Engineer: What surface does this nanobody cover?

Analyst: A helical face and neighbouring loops on a periplasmic binding family protein from Gammaproteobacteria. Every structure and effect on binding discussed here is predicted, not measured.

Engineer: The target sequence is: MNKLLYSLLAATWCSLAQAEIAVIVHPSSAIDALTEDDVARLYLGKSKSFPNGDQATPLNQEEGSATRQAFHEQVTKKNPSQYKAYWSQLVFTGKGTPPKEAANDGAVKSMVAANPGTIGYIDAGAVDSSVKVVMKVP

The starting nanobody is: QVQLVESGGGMVQPGGSLRLSCAASGFTDSDYEMSWVRRAPGKGPEWVSTIEKSGKRTNYADSVKGRFTISRDNAKNTLYLQMNSLKPEDTALYYCAALNFDELEQHWGQGTQVTVSS

Here is the predicted structure of the unmutated complex.
């Protein structure tokens, strides 16, 4: 029976979906969009403010998070070991404090929704109206 | 309570070698990045090297690459710095330092003096 070959085509394209990451801020923020460099500067401690001068407090997800690894490899251009070594250098020379960590997408979203001036990253599928998206990481 | 105790410093001629040790105690199950930091007379702190928890990945300041080797023995909770081809500009107080990224806690030893002179 040659009809069984047609049933295999429907399942193959679903596996191509890539998780997308949303960079989020509090809904009251005057910031509507950020560049990759704007975000990288915050997460590397090269800036402590948004481009408009408002104070910015970056939040990381905890170590081991796939979302964290993907975010930093694209945005800060650092793998997990490189990111930690970078911050060890800054901490021990008195040049900054690393971003605080939150456990997962839900924790980051809750903290950003409750605290003006915070910036975080979560899976785009976890976004809702409690936060405002200012950049997407493919 | 985390405690870090350095040893192995001393006086050495240019071109010589020293091996520093740092005995660590009081660690929880949390990951600690371990680093060597030095302070030369009249200067601020200078980061020297960092090693990840597993011991597999290391990072060095450009001024020491190829001459210094950081390592750790996790069974003994001991950090090492092998310093070869020492130069007078390596003269400094060398600190062992630990950073816990989960709690943003940093810990420092009291340092061990390395003096490189003729």
């Amino acid at each position: 029976m040659n009809k069984l070959l047609y049933s295999l085509l429907a399942a193959t394209w679903c596996s191509l979906a890539q998780a997308e990451i949303a960079v989020i801020v509090h809904p009251s923020s005057a910031i509507d969009a950020l560049t990759e460099d704007d975000v990288a500067r915050l997460y590397l401690g090269k800036s402590k403010s948004f481009p408009n001068g408002d104070q910015a407090t970056p939040l990381n997800q905890e170590e081991g998070s796939a979302t964290r690894q993907a975010f930093h490899e694209q945005v800060t251009k650092k793998n997990p070991s490189q990111y930690k070594a970078y911050w060890s250098q800054l901490v021990f020379t008195g040049k900054g404090t690393p971003p605080k960590e939150a456990a997962n997408d839900g924790a980051v979203k809750s903290m950003v929704a409750a605290n003006p001036g915070t910036i975080g990253y979560i899976d785009a599928g976890a976004v809702d109206s409690s936060v405002k998206v200012v950049m997407k990481v493919p | 309570q985390v405690q870090l105790v350095e040893s192995g410093g001393g006086m050495v001629q240019p071109g010589g070698s020293l091996r520093l040790s740092c005995a660590a105690s009081g660690f929880t199950d949390s990951d600690y990045e371990m680093s060597w930091v030095r302070r030369a007379p009249g200067k601020g702190p200078e980061w020297v090297s960092t090693i990840e928890k597993s011991g597999k990945r290391t990072n060095y300041a450009d001024s020491v690459k190829g001459r210094f080797t950081i390592s750790r023995d996790n069974a003994k909770n001991t950090l090492y710095l092998q310093m070869n081809s020492l130069k007078p500009e390596d003269t400094a107080l060398y600190y062992c330092a630990a950073l816990n990224f989960d709690e943003l806690e940093q810990h420092w030893g009291q340092g061990t003096q390395v003096t490189v002179s003729s």

Numbering is sequential along each chain, without an antibody scheme. What happens with binder substitutions Glu33 to Met and Asp102 to Trp?

Analyst: Glu33 in CDR1 forms a salt bridge with target Lys84, while Asp102 in CDR3 lies near the like-charged target Glu101. The variant ranks far lower than the start, with no reliable pose. Losing the bridge or adding bulk could be responsible.

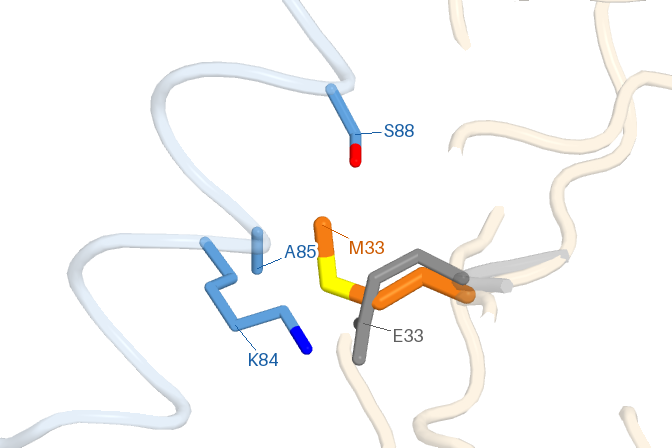
Glu33 to Met overlaid on the earlier pose, with the old side chain gray, the new orange, and target Lys84, Ala85 and Ser88 blue. Here and below, any dashes link polar atoms that lie close in one sampled model; only those that persist from model to model count as bonds in the text.

Engineer: Arg57 to Ser and Leu104 to Arg?

Analyst: Arg57 in CDR2 rests against target Ser81, and Leu104 in CDR3 against target Pro98. This pair ranks higher and becomes the incumbent, the design that further substitutions build on. Ser57 only grazes Ser81, while Arg104 lies along target Thr97, Pro98 and Lys100 and hydrogen-bonds to the Pro98 backbone. Arginine's reach and polar tip plausibly suit that loop, though either substitution could contribute.

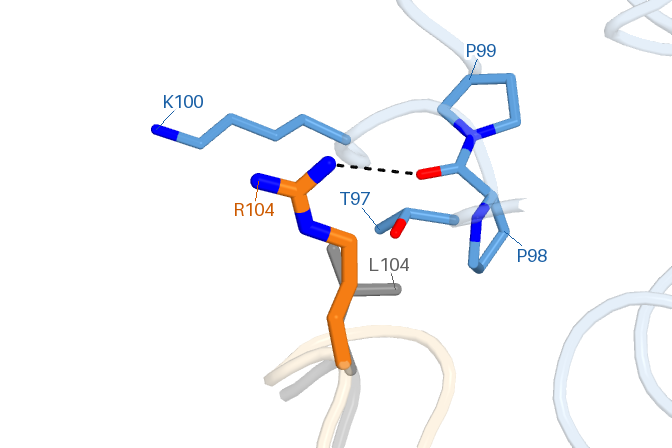
Leu104 to Arg beside target Thr97, Pro98 and Lys100.

Engineer: How about Ala98 to Lys with Arg104 to Lys?

Analyst: Ala98 in CDR3 brushes target Phe92, and Arg104 holds the loop around target Pro98. The result ranks lower. Lys98 still only brushes Phe92, and Lys104 keeps just target Thr97. The lost loop contacts may matter, although binder Gln106 gains contact with Phe92 and a hydrogen bond to the target Val91 backbone.

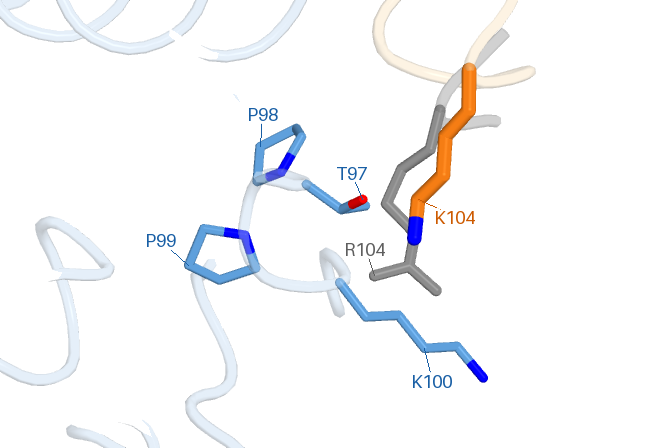
Arg104 to Lys beside target Thr97, Pro98 and Lys100.

Engineer: Phe101 to Ile and Arg104 to Leu?

Analyst: Phe101 in CDR3 nestles among target Lys84, Trp87 and Pro98, and Arg104 bonds to the Pro98 backbone. This ranks far lower and cannot be placed confidently. Leu104 was compatible with the starting pose, so suspicion falls mainly on the missing ring.

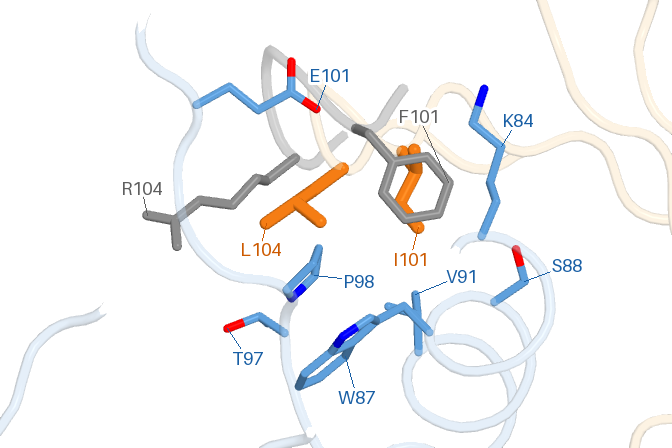
Phe101 to Ile and Arg104 to Leu near target Lys84, Trp87 and Pro98.

Engineer: And Ser35 to Thr with Arg104 to Met?

Analyst: Ser35 in CDR1 touches target Phe92, while Arg104 lines the target loop. The variant falls far below the incumbent, without a dependable pose. Methionine cannot donate arginine's hydrogen bond, and threonine's extra methyl might crowd Phe92.

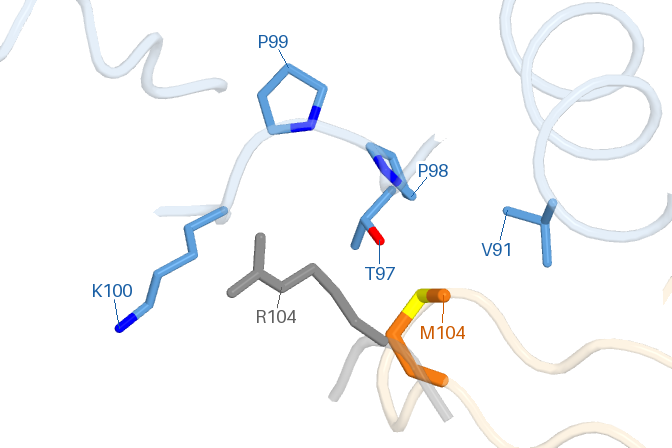
Arg104 to Met near target Val91, Thr97 and Pro98.

Engineer: Glu52 to Asp and Phe101 to Val?

Analyst: Glu52 in CDR2 skims target Lys84, which Phe101 contacts along with target Trp87 and Pro98. Together they rank far lower, leaving the binding geometry uncertain. Valine is probably too short to span those residues, though the shortened acid may also matter.

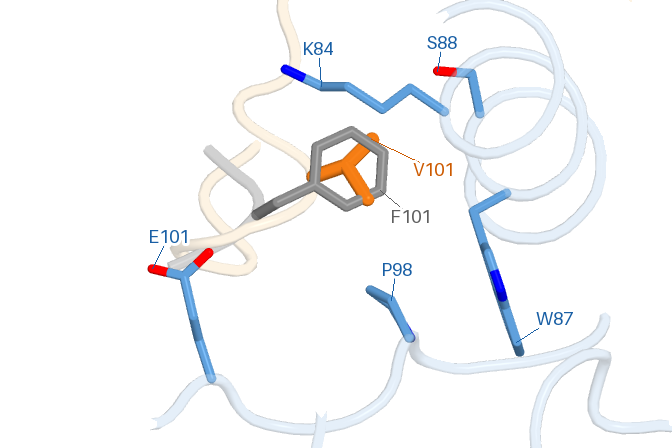
Phe101 to Val among target Lys84, Trp87 and Pro98.

Engineer: What about Glu33 to Phe with Phe101 to Leu?

Analyst: Glu33 pairs with target Lys84 despite the nearby negative charge of target Glu63, and Phe101 leans on the same lysine. The ranking is far lower, and no trustworthy pose emerges. Removing both a charge partner and a flat packing surface may leave Lys84 poorly matched.

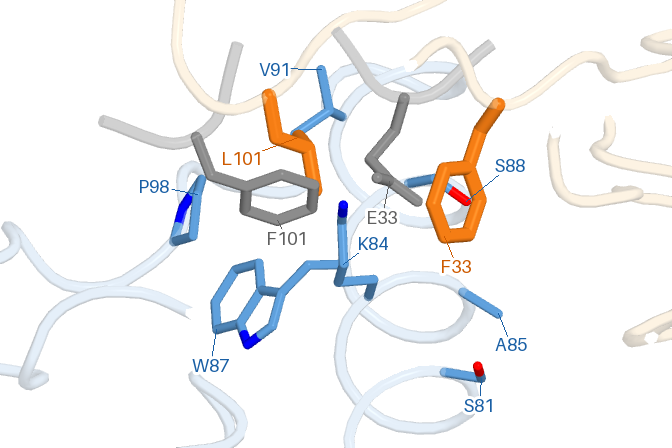
Phe101 to Leu and Glu33 to Phe around target Lys84, Trp87 and Ser88.

Engineer: Thr58 to Leu and Ala98 to Phe?

Analyst: Both old contacts are marginal: Thr58 in CDR2 with target Ser81, Ala98 with target Phe92. This variant ranks far lower. Leu58 has no consistent contact and Phe98 hardly reaches Phe92, while binder Ser57 gains a hydrogen bond to Ser81 and binder Gln106 meets Phe92. These contacts do not explain the drop.

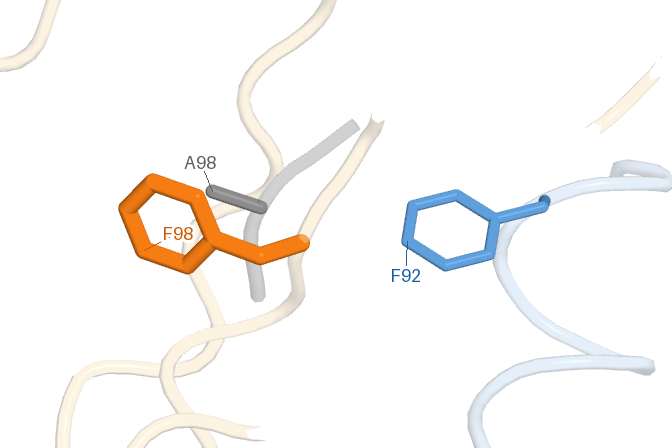
Ala98 to Phe near target Phe92.

Engineer: Ser57 to Thr with Gln106 to Phe?

Analyst: Ser57 grazes target Ser81, and Gln106 in CDR3 sits against target Val91. The pair lands far lower. Thr57 remains peripheral, while Phe106 contacts target Val91 and Phe92. That added hydrophobic contact leaves the loss unexplained.

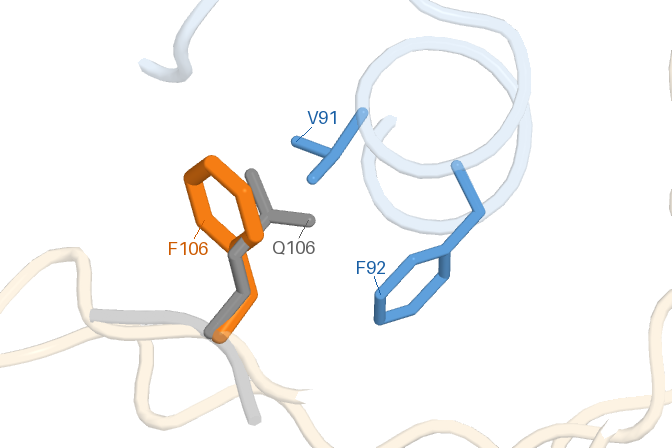
Gln106 to Phe beside target Val91 and Phe92.

Engineer: How do Ser57 to Lys and Phe101 to Met fare?

Analyst: Ser57 is at the edge of target Ser81, whereas Phe101 spans target Lys84, Trp87 and Pro98. They rank far lower, with the pose unresolved. Flexible methionine may be a poor replacement for a rigid ring, although the lysine's effect cannot be separated.

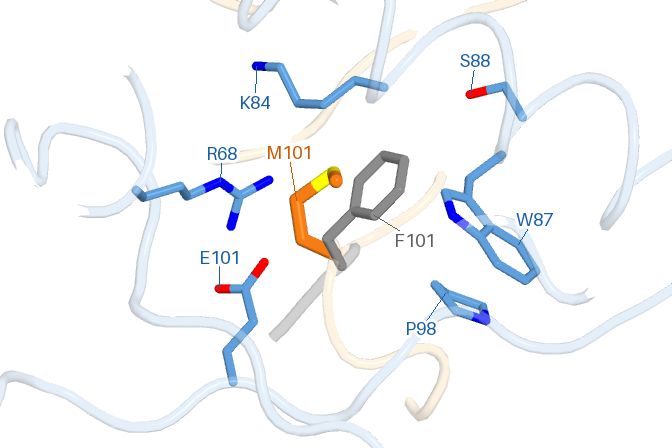
Phe101 to Met overlaid on the earlier pose, near target Lys84, Trp87 and Pro98.

Engineer: Ser57 to Leu and Asp102 to Gly?

Analyst: Ser57 lightly touches target Ser81, and Asp102 faces the negative target Glu101. The ranking is essentially unchanged, so the incumbent stays. Leu57 settles against Ser81, and Gly102 scarcely meets Glu101. Any relief from charge repulsion may be offset by glycine's flexibility.

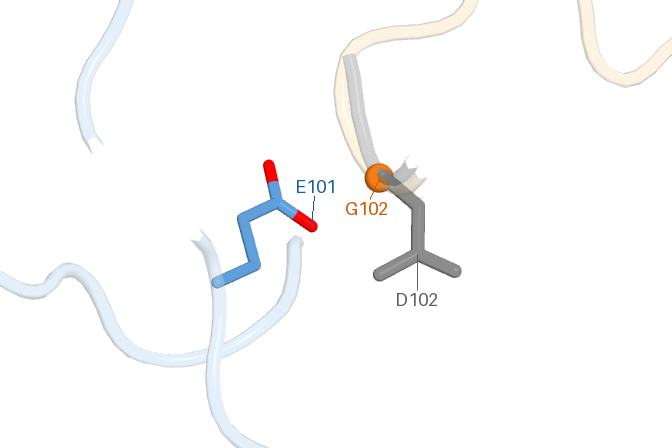
Asp102 to Gly beside target Glu101.

Engineer: And Lys56 to Ser with Thr58 to Ala?

Analyst: In CDR2, Lys56 has no stable target contact and Thr58 just brushes target Ser81. This variant ranks higher and takes over as incumbent. Neither position gains contact, but binder Thr50 now meets target Ser88. A small shift of CDR2 is possible, though the contacts offer no direct explanation.

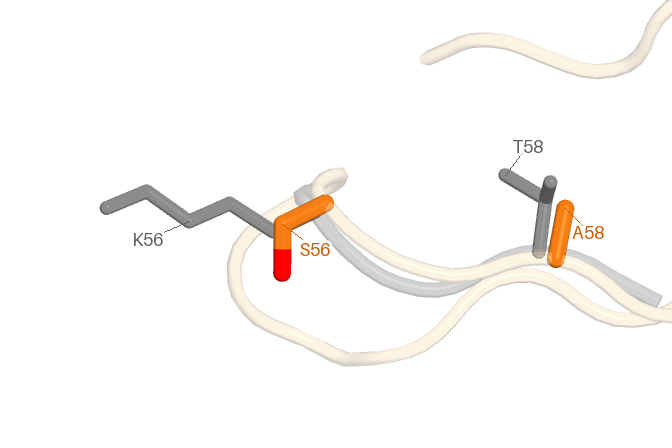
Thr58 to Ala and Lys56 to Ser, with no target residue close enough to draw.

Engineer: Phe101 to Gln and Gln106 to Ser?

Analyst: Phe101 lies against target Lys84, Trp87 and Pro98, and Gln106 against target Val91. The combination ranks far lower and lacks a credible pose. A polar amide probably suits the ring's niche poorly, and serine may fall short of Val91.

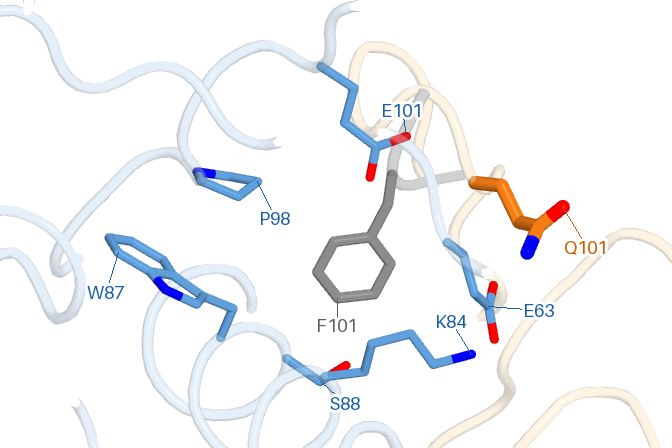
Phe101 to Gln overlaid on the earlier pose, near target Lys84, Trp87 and Pro98.

Engineer: What of Phe101 to Tyr with Arg104 to Lys?

Analyst: Both old residues touch target Pro98, with Arg104 bonding to its backbone despite the nearby positive target Lys100. The variant ranks far lower, its placement uncertain. Tyrosine's hydroxyl may not fit, but Lys104 also appeared in an earlier lower-ranking variant, so the blame is unclear.

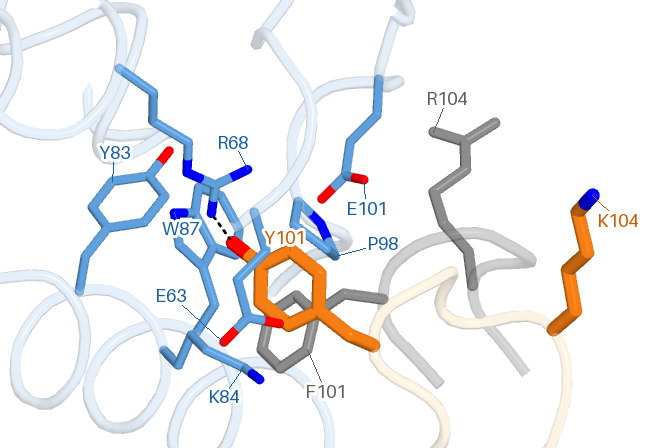
Phe101 to Tyr and Arg104 to Lys near target Lys84, Trp87 and Pro98.

Engineer: Leu99 to Asn and Arg104 to Glu?

Analyst: Leu99 in CDR3 covers target Val91 and Phe92, and Arg104 follows the loop from target Thr97 to Lys100. These rank far lower, with no reliable pose. Asparagine likely mismatches the hydrophobic patch, and glutamate, though opposite in charge to Lys100, cannot donate the backbone hydrogen bond.

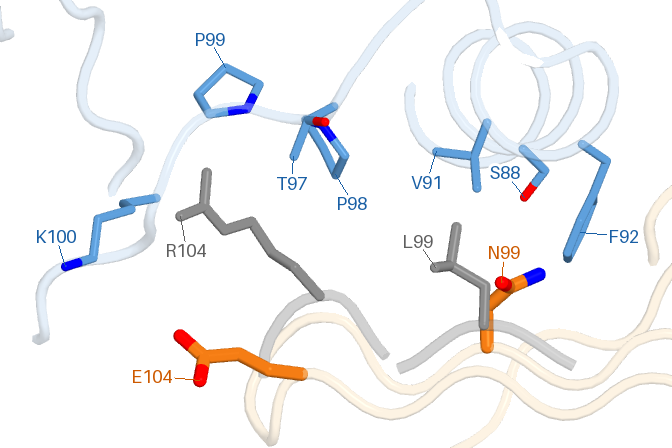
Arg104 to Glu and Leu99 to Asn overlaid on the earlier pose, near target Val91, Phe92, Pro98 and Lys100.

Engineer: Asp29 to Phe and Asp102 to His?

Analyst: Asp29 in CDR1 makes no lasting target contact, and Asp102 sits near the like charge of target Glu101. This ranks far higher and becomes the incumbent. Phe29 still has no consistent partner, while His102 rests on target Glu62 and hydrogen-bonds to Glu101. Since the Gly102 variant brought no gain, the new contacts may matter more than removing the charge, though Phe29 could contribute.

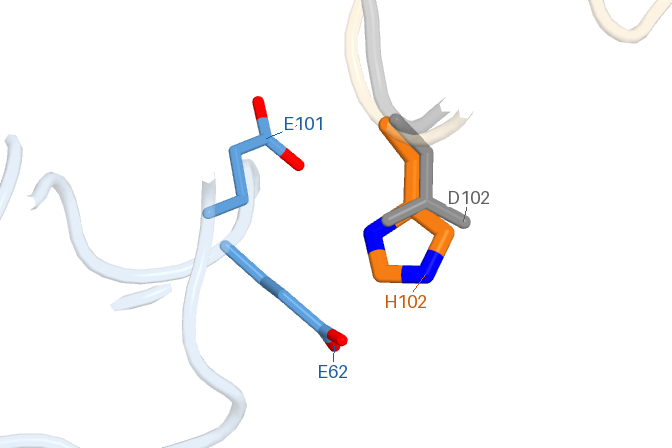
Asp102 to His beside target Glu62 and Glu101.

Engineer: Which design is best overall?

Analyst: That one, which ranks far higher than the start. It carries Asp29 to Phe, Lys56 to Ser, Arg57 to Ser, Thr58 to Ala, Asp102 to His and Leu104 to Arg, and its interface is confidently predicted.

Its sequence is: QVQLVESGGGMVQPGGSLRLSCAASGFTFSDYEMSWVRRAPGKGPEWVSTIEKSGSSANYADSVKGRFTISRDNAKNTLYLQMNSLKPEDTALYYCAALNFHEREQHWGQGTQVTVSS

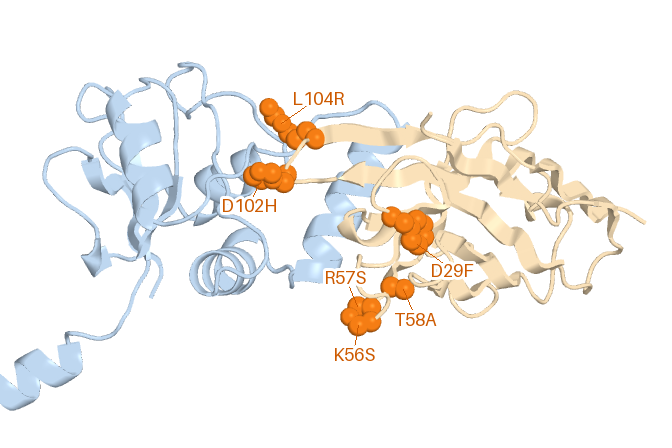
The final complex, with the target pale blue, the binder pale orange and side chains that differ from the start as orange spheres.

Engineer: What does this target want from a binder?

Analyst: The predictions favor a CDR3 with a hydrophobic centre and polar edges. Binder Leu99 covers target Val91 and Phe92, and Phe101 sets its ring among target Lys84, Trp87 and Pro98. His102 offers a hydrogen bond to target Glu101, and Arg104 a long donor to the Pro98 backbone.

Binder Ser35, Val37, Ala97, Gln106 and Trp108 surround target Phe92. The binder's acidic Glu33 and Glu52 pair with target Lys84, and its Lys53 with target Glu63.

Substitutions came in pairs, so individual preferences remain inferences. Still, every variant replacing Phe101 or Arg104 ranks lower. The predictions favor keeping both, preserving the salt bridges to target Lys84, and avoiding bulk at binder position 98, polarity at 99 and an acid at 102.